The binder covers a mostly helical surface of a bacterial SCP2 domain-containing protein, where exposed phenylalanine, leucine, methionine and isoleucine side chains lie alongside lysines and other polar residues.

Target sequence: MYENAKQVFEEKIATKIKTDPSKAKAIGALVVFHITGAQQGDWTLDCSKEPAILAEGGTEGAKVEVTMSEEDFVKLANGGLNPQMAFLGGKLKVKGDMGLAIKLGQILT

Starting nanobody sequence: EVQLVESGGGLVQAGGSLRLSCAASGFTFSSQVFTWYRQAPGKEREWVAAIFPNGSTVYADSVKGRFTISRDNSKNTVYLQMNSLKPEDTAVYYCNVIVNSEYTPSEDYWGQGTQVTVSS

Structure prediction before any mutation:
Amino acid sequence: MYENAKQVFEEKIATKIKTDPSKAKAIGALVVFHITGAQQGDWTLDCSKEPAILAEGGTEGAKVEVTMSEEDFVKLANGGLNPQMAFLGGKLKVKGDMGLAIKLGQILT
Amino acid sequence: EVQLVESGGGLVQAGGSLRLSCAASGFTFSSQVFTWYRQAPGKEREWVAAIFPNGSTVYADSVKGRFTISRDNSKNTVYLQMNSLKPEDTAVYYCNVIVNSEYTPSEDYWGQGTQVTVSS
């Protein structure tokens, strides 16, 4: 079980983009994550590169921006929160290309 | 086998309407989020609309108020009603779904597309 957003990015997401690059390739665009809470932070996943590049920190020009609290983001990564239900319930907020946001679920879970 | 088949494209004059269909098979239709994308010649693929299992819909700003996505679970079909069409709506329109399973990784599926051409 992951305990924080940094572990989710550096372990789960980093491993997924390395072992199954087709999911990142299907997104093919720059994505920014805004993680909120006591330990807030931004993360960039650049799926326009092959291989995709994951970096701590935000950037401009993303096709999709996803906002979640750290608690909900970790819960989602651990299988305790369904991405579609998180979006419908307002726990996962999307700015930009909603279709790409839906595809991100394949990487986050 | 998962299949998505788009239909309903064609040539239409600006200001006109078309209704696209996406017939789906090979998976549990009612629990999936469906999306429409479009791609104009020489341009990147563009997201258009999405519909969730509970019926909630989301639209790109460029089509909001003109396009309506809907679903009919009894026919395993997703629709895109396109009104007030403009020449810039000319594109191949694609239906897309990510099929989720409790026990296997999700897979991304696309149809072959249907051409929409809007004459000025």
């Amino acid at each position: 079980m992951y305990e924080n957003a940094k572990q989710v990015f550096e372990e789960k997401i980093a491993t997924k983009i390395k072992t199954d690059p087709s999911k990142a390739k299907a997104i093919g665009a720059l994505v920014v994550f805004h993680i909120t809470g006591a330990q807030q932070g931004d993360w960039t996943l650049d799926c326009s590169k092959e291989p995709a590049i994951l970096a701590e920190g935000g950037t401009e020009g993303a096709k999709v921006e996803v906002t979640m609290s750290e608690e909900d983001f970790v819960k989602l990564a651990n299988g305790g929160l369904n991405p579609q239900m998180a979006f419908l319930g307002g726990k996962l907020k999307v700015k930009g290309d909603m279709g790409l946001a839906i595809k991100l679920g394949q990487i986050l879970t | 086998e998962v299949q998505l088949v788009e239909s309903g494209g064609g040539l239409v004059q600006a200001g006109g309407s078309l209704r696209l269909s996406c017939a789906a098979s090979g998976f549990t239709f009612s629990s999936q989020v469906f999306t429409w994308y479009r791609q104009a010649p020489g341009k990147e693929r563009e997201w258009v609309a999405a519909i969730f299992p509970n019926g909630s819909t989301v639209y790109a700003d460029s089509v909001k108020g003109r396009f309506t996505i809907s679903r009919d679970n009894s026919k395993n079909t997703v629709y895109l009603q396109m009104n007030s069409l403009k020449p810039e709506d000319t594109a191949v329109y694609y239906c897309n779904v990510i099929v989720n399973s409790e026990y296997t990784p999700s897979e991304d599926y696309w149809g072959q597309g249907t051409q929409v051409t809007v004459s000025s």

All structures and outcomes here are a model's predictions, plausible but unconfirmed by measurement. Numbering is sequential along each chain and follows no antibody scheme. Every replacement is in the binder, and each variant is compared with the reference, the best design so far.

## Variant 1

Q: S56 in CDR2 grazes target L88, while P105 in CDR3 has no steady contact. Does predicted binding survive S56T and P105D intact?

A: Yes, and it improves, so this becomes the reference. T56 rests against L88, and D105 forms a salt bridge with target K23 despite the target's negative D20 nearby. Binder Y37 and A50 also gain contacts with target D97 and M98, respectively. The added methyl, the charge pair or both may help.

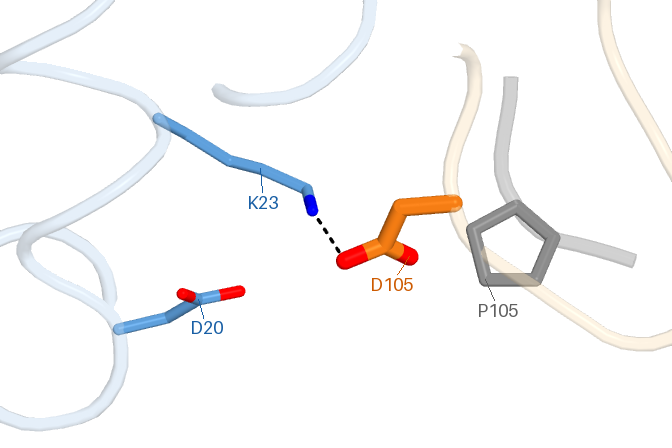
P105D near target D20 and K23, with the old binder laid onto the new pose (old side chain gray, new orange, target residues blue). Throughout, dashed lines are the polar contacts of just the one model drawn; only those that persist from model to model count as bonds in the text.

## Variant 2

Q: V99, N100 and E102 in CDR3 make no lasting target contact. Would swapping the reference for the V99I, N100V and E102P variant improve predicted binding?

A: Yes, and all three carry forward. Only V100 reaches the target, brushing Q106, so contacts explain little. Proline may stiffen the loop.

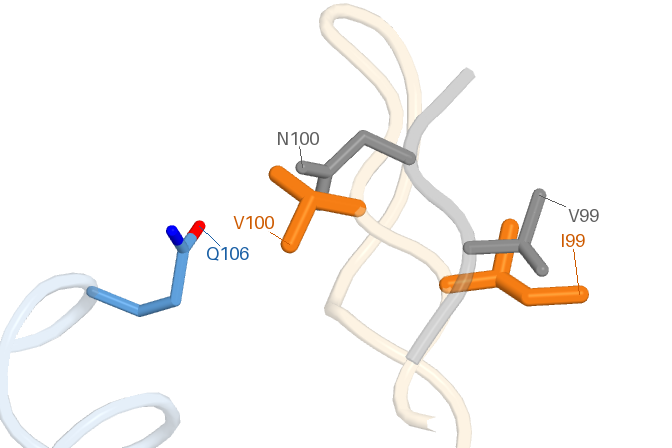
N100V and V99I with target Q106.

## Variant 3

Q: A50 in CDR2 touches target M98, and D108 in CDR3 pairs with target K103. True or false: A50G with D108G would boost affinity?

A: False; predicted affinity falls sharply, and the model cannot place the binder reliably. The glycines remove a methyl and a charge and add flexibility, any of which could hurt.

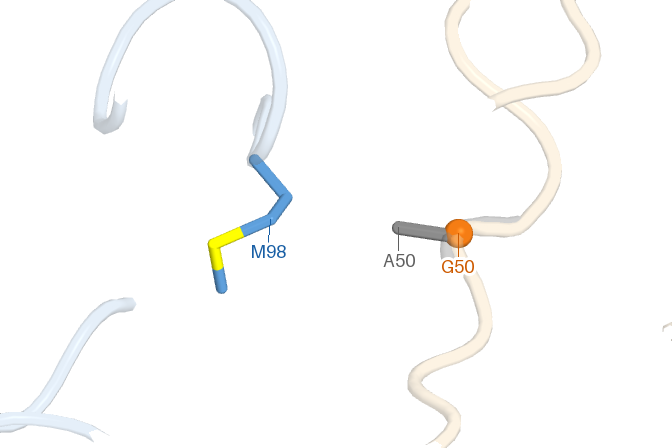
A50G beside target M98, with the variant laid onto the earlier design's pose.

## Variant 4

Q: N54 in CDR2 meets target L88. In CDR3, I98 lies against target G99, I102 and K103, and D105 pairs with K23. Does binding withstand N54Y, I98G and D105E?

A: No, modelled binding is far weaker, and the pose is uncertain. Losing the hydrophobic I98 side chain is a plausible cause, though it is not tested alone.

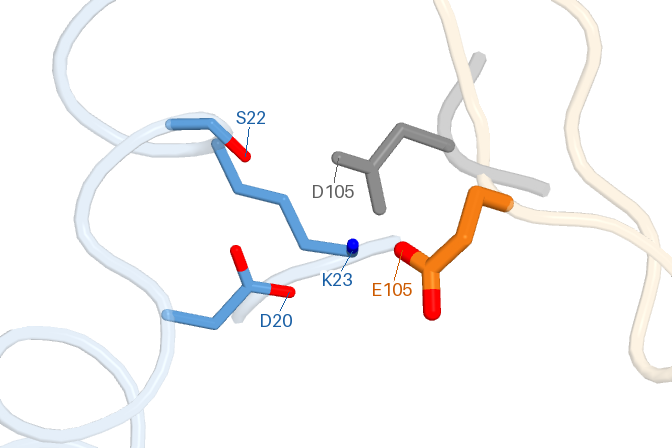
D105E near target D20, S22 and K23.

## Variant 5

Q: V33 in CDR1 contacts target I102, T56 meets target L88, and S106 in CDR3 skims target K103 and Q106. Would adopting V33W, T56N and S106A improve our hit?

A: No, it is a large predicted setback. W33 adds target Q84, N56 keeps L88, and A106 makes a backbone hydrogen bond to Q106. However, binder F52 loses target M98 and binder N54 loses L88, perhaps because the bulky tryptophan displaces CDR2.

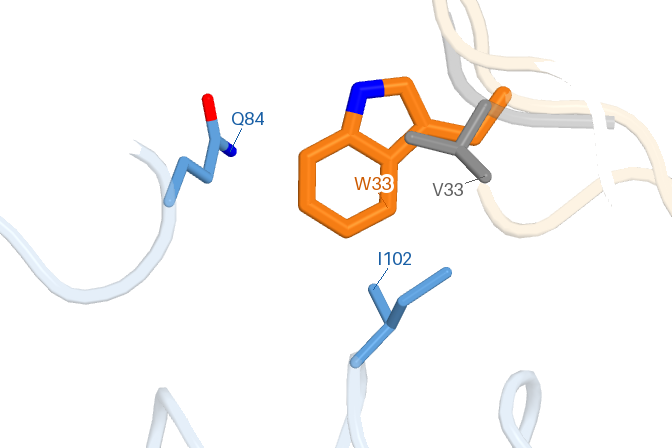
V33W beside target Q84 and I102.

## Variant 6

Q: F52 in CDR2 sits against target F87, L88 and M98, while D105 and D108 pair with target K23 and K103. True or false: F52Y, D105G and D108L would raise affinity?

A: False; computed affinity drops steeply, with no dependable pose. Removing both acids probably leaves the target lysines without partners.

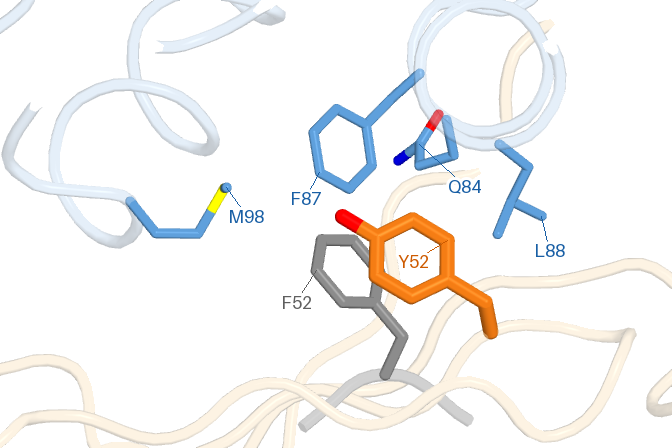
F52Y with target Q84, F87, L88 and M98.

## Variant 7

Q: F52 covers that same hydrophobic patch, and D105 pairs with target K23. Does binding survive just F52Y and D105T?

A: No, it is predicted to weaken greatly. Y52 keeps the patch contacts, and T105 touches K23 without a salt bridge. The missing charge may be responsible, as may a hydroxyl placed among nonpolar groups.

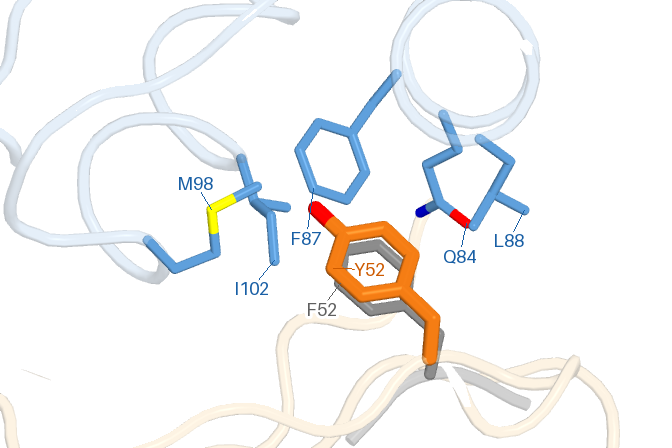
F52Y with target Q84, F87, L88, M98 and I102.

## Variant 8

Q: In CDR2, P53 has no steady contact and T56 leans on target L88. Would P53N with T56Y improve on the reference?

A: No, the model predicts a major setback. N53 stays off the target, while Y56 reaches target F87 as well as L88. Contacts do not explain the loss; proline may have been holding the loop's shape.

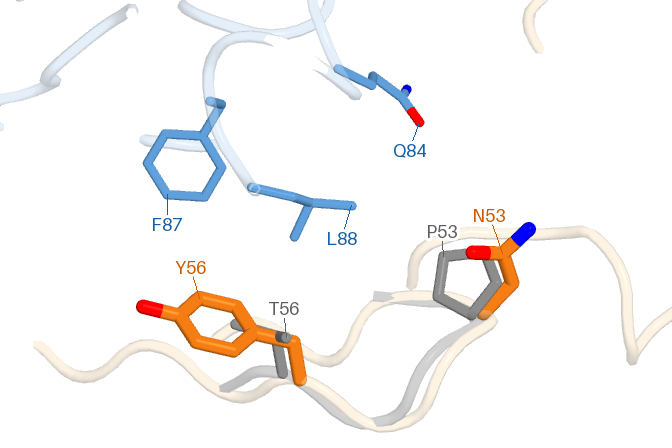
T56Y and P53N near target Q84, F87 and L88.

## Variant 9

Q: F34 in CDR1 makes no lasting target contact, and S106 lightly touches target K103 and Q106. True or false: F34M with S106N would boost affinity?

A: True, predicted affinity goes up, making this the new reference. N106 settles against target Q106 and forms a backbone hydrogen bond to it. That closer fit may help, though M34, still off the target, could act through the nanobody's core.

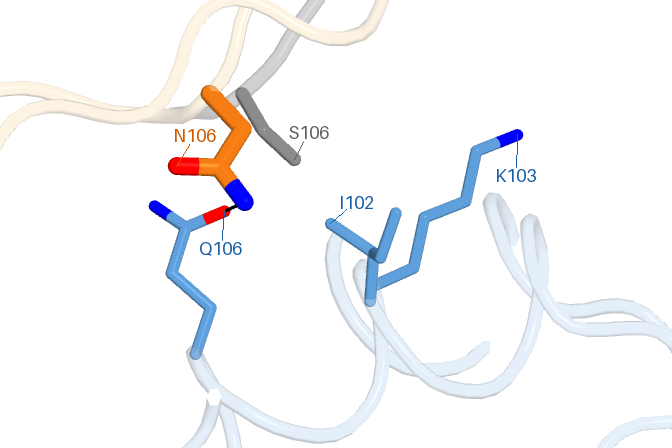
S106N beside target I102, K103 and Q106.

## Variant 10

Q: V100 now grazes target Q84 and I102, and D105 pairs with target K23. Does binding survive V100T and D105E?

A: Yes, predicted binding stays about level, and the reference is kept. T100 makes the same light contacts, and E105 preserves the salt bridge, suggesting that either acid can serve.

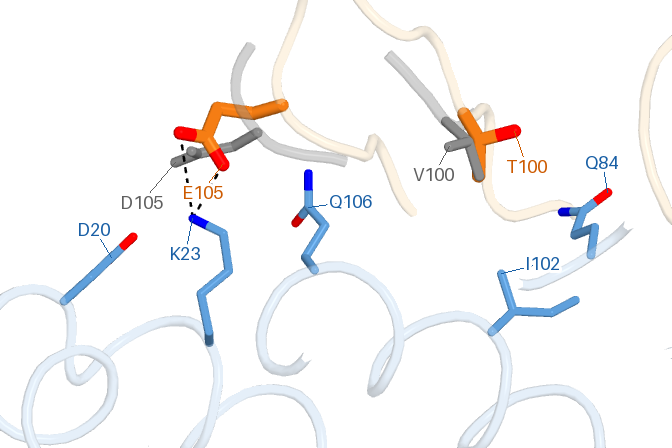
D105E and V100T with target D20, K23, Q84, I102 and Q106.

## Variant 11

Q: N54 and T56 both rest on target L88, and T104 in CDR3 brushes target Q106. Would switching to N54D, T56A and T104I be an improvement?

A: No, it is a large computed setback. D54 and A56 only skim L88, I104 loses contact, and binder N106 loses its hydrogen bond. A charge and a smaller side chain probably cover the leucine poorly.

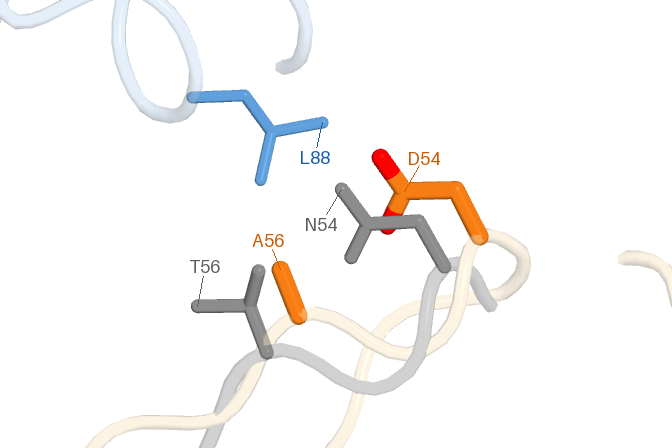
N54D and T56A beside target L88.

## Variant 12

Q: A50 touches target M98, and F52 contacts target Q84, F87, L88 and M98. True or false: A50L with F52M would strengthen binding?

A: False; expected affinity is far lower, and no reliable pose emerges. Both replacements are hydrophobic, so shape may matter: leucine could crowd M98, and methionine lacks a flat ring.

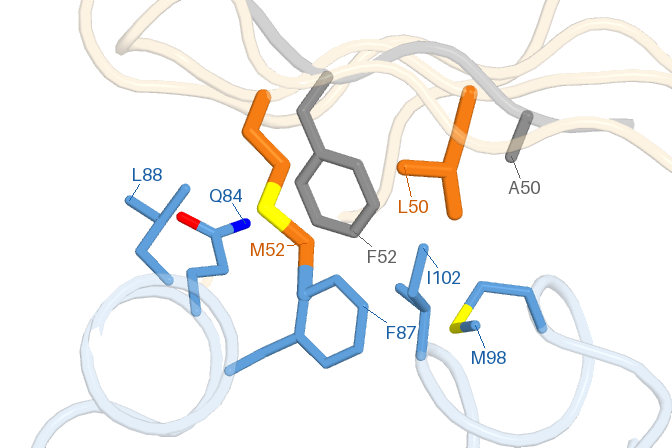
F52M and A50L with target Q84, F87, L88, M98 and I102.

## Variant 13

Q: D105 pairs with target K23, and N106 lies against target Q106. Does binding hold up when D105P and N106S restore the starting residues?

A: No, it weakens in the model. P105 merely brushes target S22, while S106 hydrogen bonds to Q106 without fitting closely against it. Both the lost salt bridge and the looser fit may contribute.

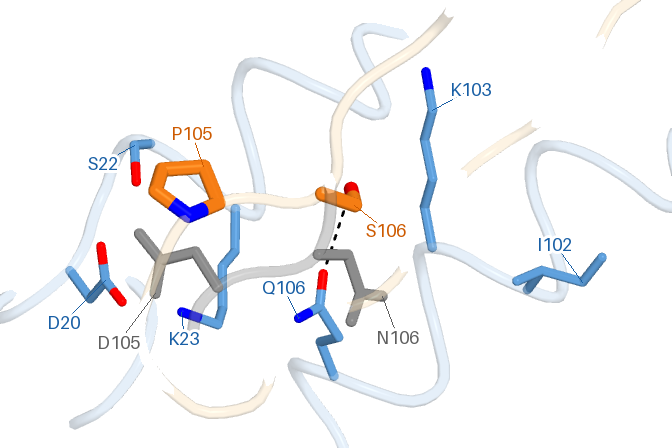
N106S and D105P with target D20, S22, K23, I102, K103 and Q106.

## Variant 14

Q: N54 contacts target L88, and D105 bridges to target K23. Would trading the reference for N54D with D105P improve our hit?

A: No, predicted binding is much worse. D54 still meets L88, but P105 hardly reaches K23. The drop exceeds the previous variant's, hinting that a charge beside L88 carries its own cost.

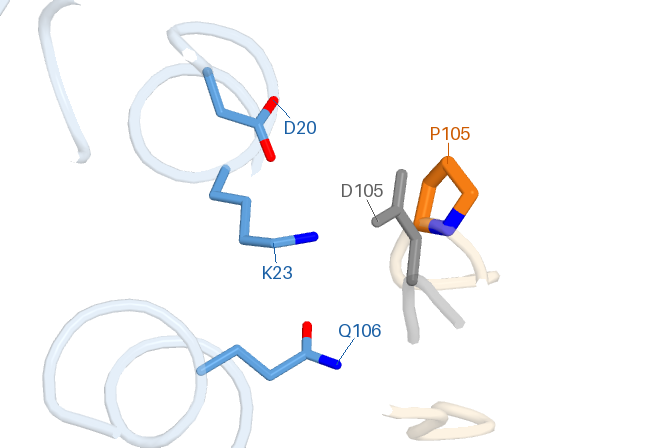
D105P near target D20, K23 and Q106.

## Variant 15

Q: V33 rests on target I102, and D105 pairs with target K23. True or false: V33S with D105Q would boost affinity?

A: False; modelled affinity goes far down. S33 trades I102 for a hydrogen bond to target Q84, Q105 moves to target D20 and S22, and binder N106 loses target Q106. The new polar contacts apparently cannot replace the lost packing and salt bridge.

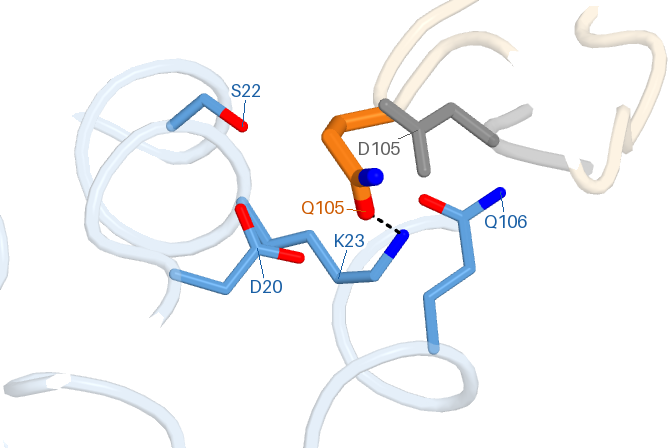
D105Q with target D20, S22, K23 and Q106.

## Variant 16

Q: In CDR2, F52 covers the hydrophobic patch, T56 meets target L88, and V58 touches target F87 and M98. Does binding survive F52E, T56I and V58Q?

A: No, it is predicted to weaken severely, and the binder's placement is uncertain. Charged glutamate and polar glutamine are probably poor partners for this oily surface.

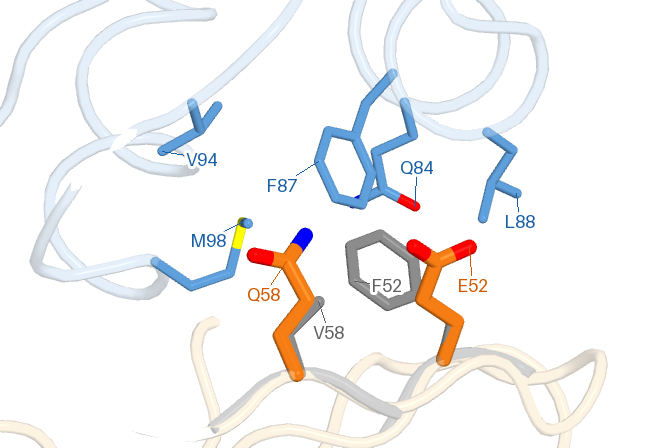
F52E and V58Q near target Q84, F87, L88, V94 and M98, with the variant laid onto the earlier design's pose.

## Variant 17

Q: V58 lies against target F87 and M98, and D105 pairs with target K23. Would V58N with D105P improve on the reference?

A: No, it is a large predicted setback. N58 keeps M98 but loses F87, P105 has no steady contact, and binder Y37, I98 and N106 also lose interactions. Reduced hydrophobic cover probably compounds the missing salt bridge.

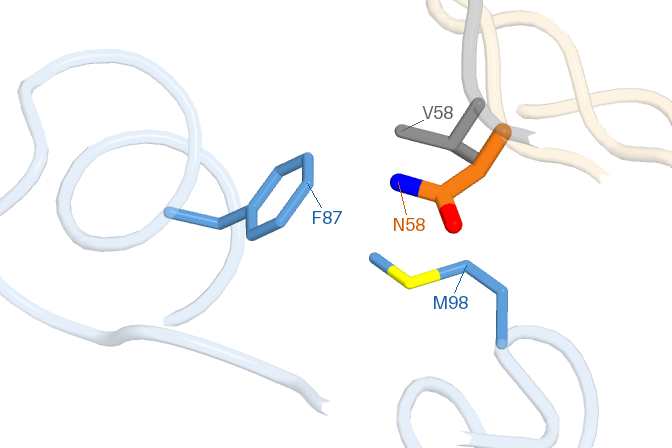
V58N beside target F87 and M98.

## What this target wants

The best design is variant 9, predicted to bind far better than the start. It carries F34M, S56T, V99I, N100V, E102P, P105D and S106N.

Final sequence: EVQLVESGGGLVQAGGSLRLSCAASGFTFSSQVMTWYRQAPGKEREWVAAIFPNGTTVYADSVKGRFTISRDNSKNTVYLQMNSLKPEDTAVYYCNVIIVSPYTDNEDYWGQGTQVTVSS

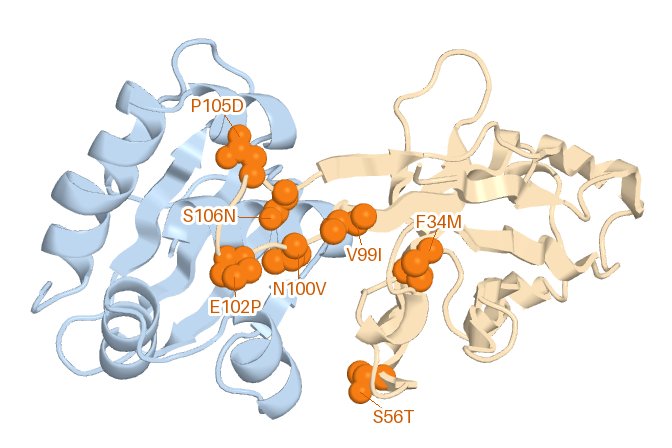
The final complex, with the target pale blue, the binder pale orange and side chains that differ from the start as orange spheres.

Because replacements always come in groups, the preferences at single positions are inferences. The predictions favor closely fitted hydrophobic cover for target F87, L88 and M98, supplied by the binder's aromatic F52, small A50 and branched V58, with neutral N54 and T56 beside L88. Binder V33 and I98 provide aliphatic partners for target I102.

Around this patch, they favor an acid at binder position 105 for target K23, D108 for target K103, and N106 against target Q106. Framework Y37, E44 and W47 also contact the target, but are never varied.

The predictions argue against removing those acids, adding charge or polarity over the hydrophobic patch, and cutting contact residues down to glycine. Extra bulk at binder positions 33, 50 and 56 also appears only in variants with much weaker predicted binding, even where it adds contacts.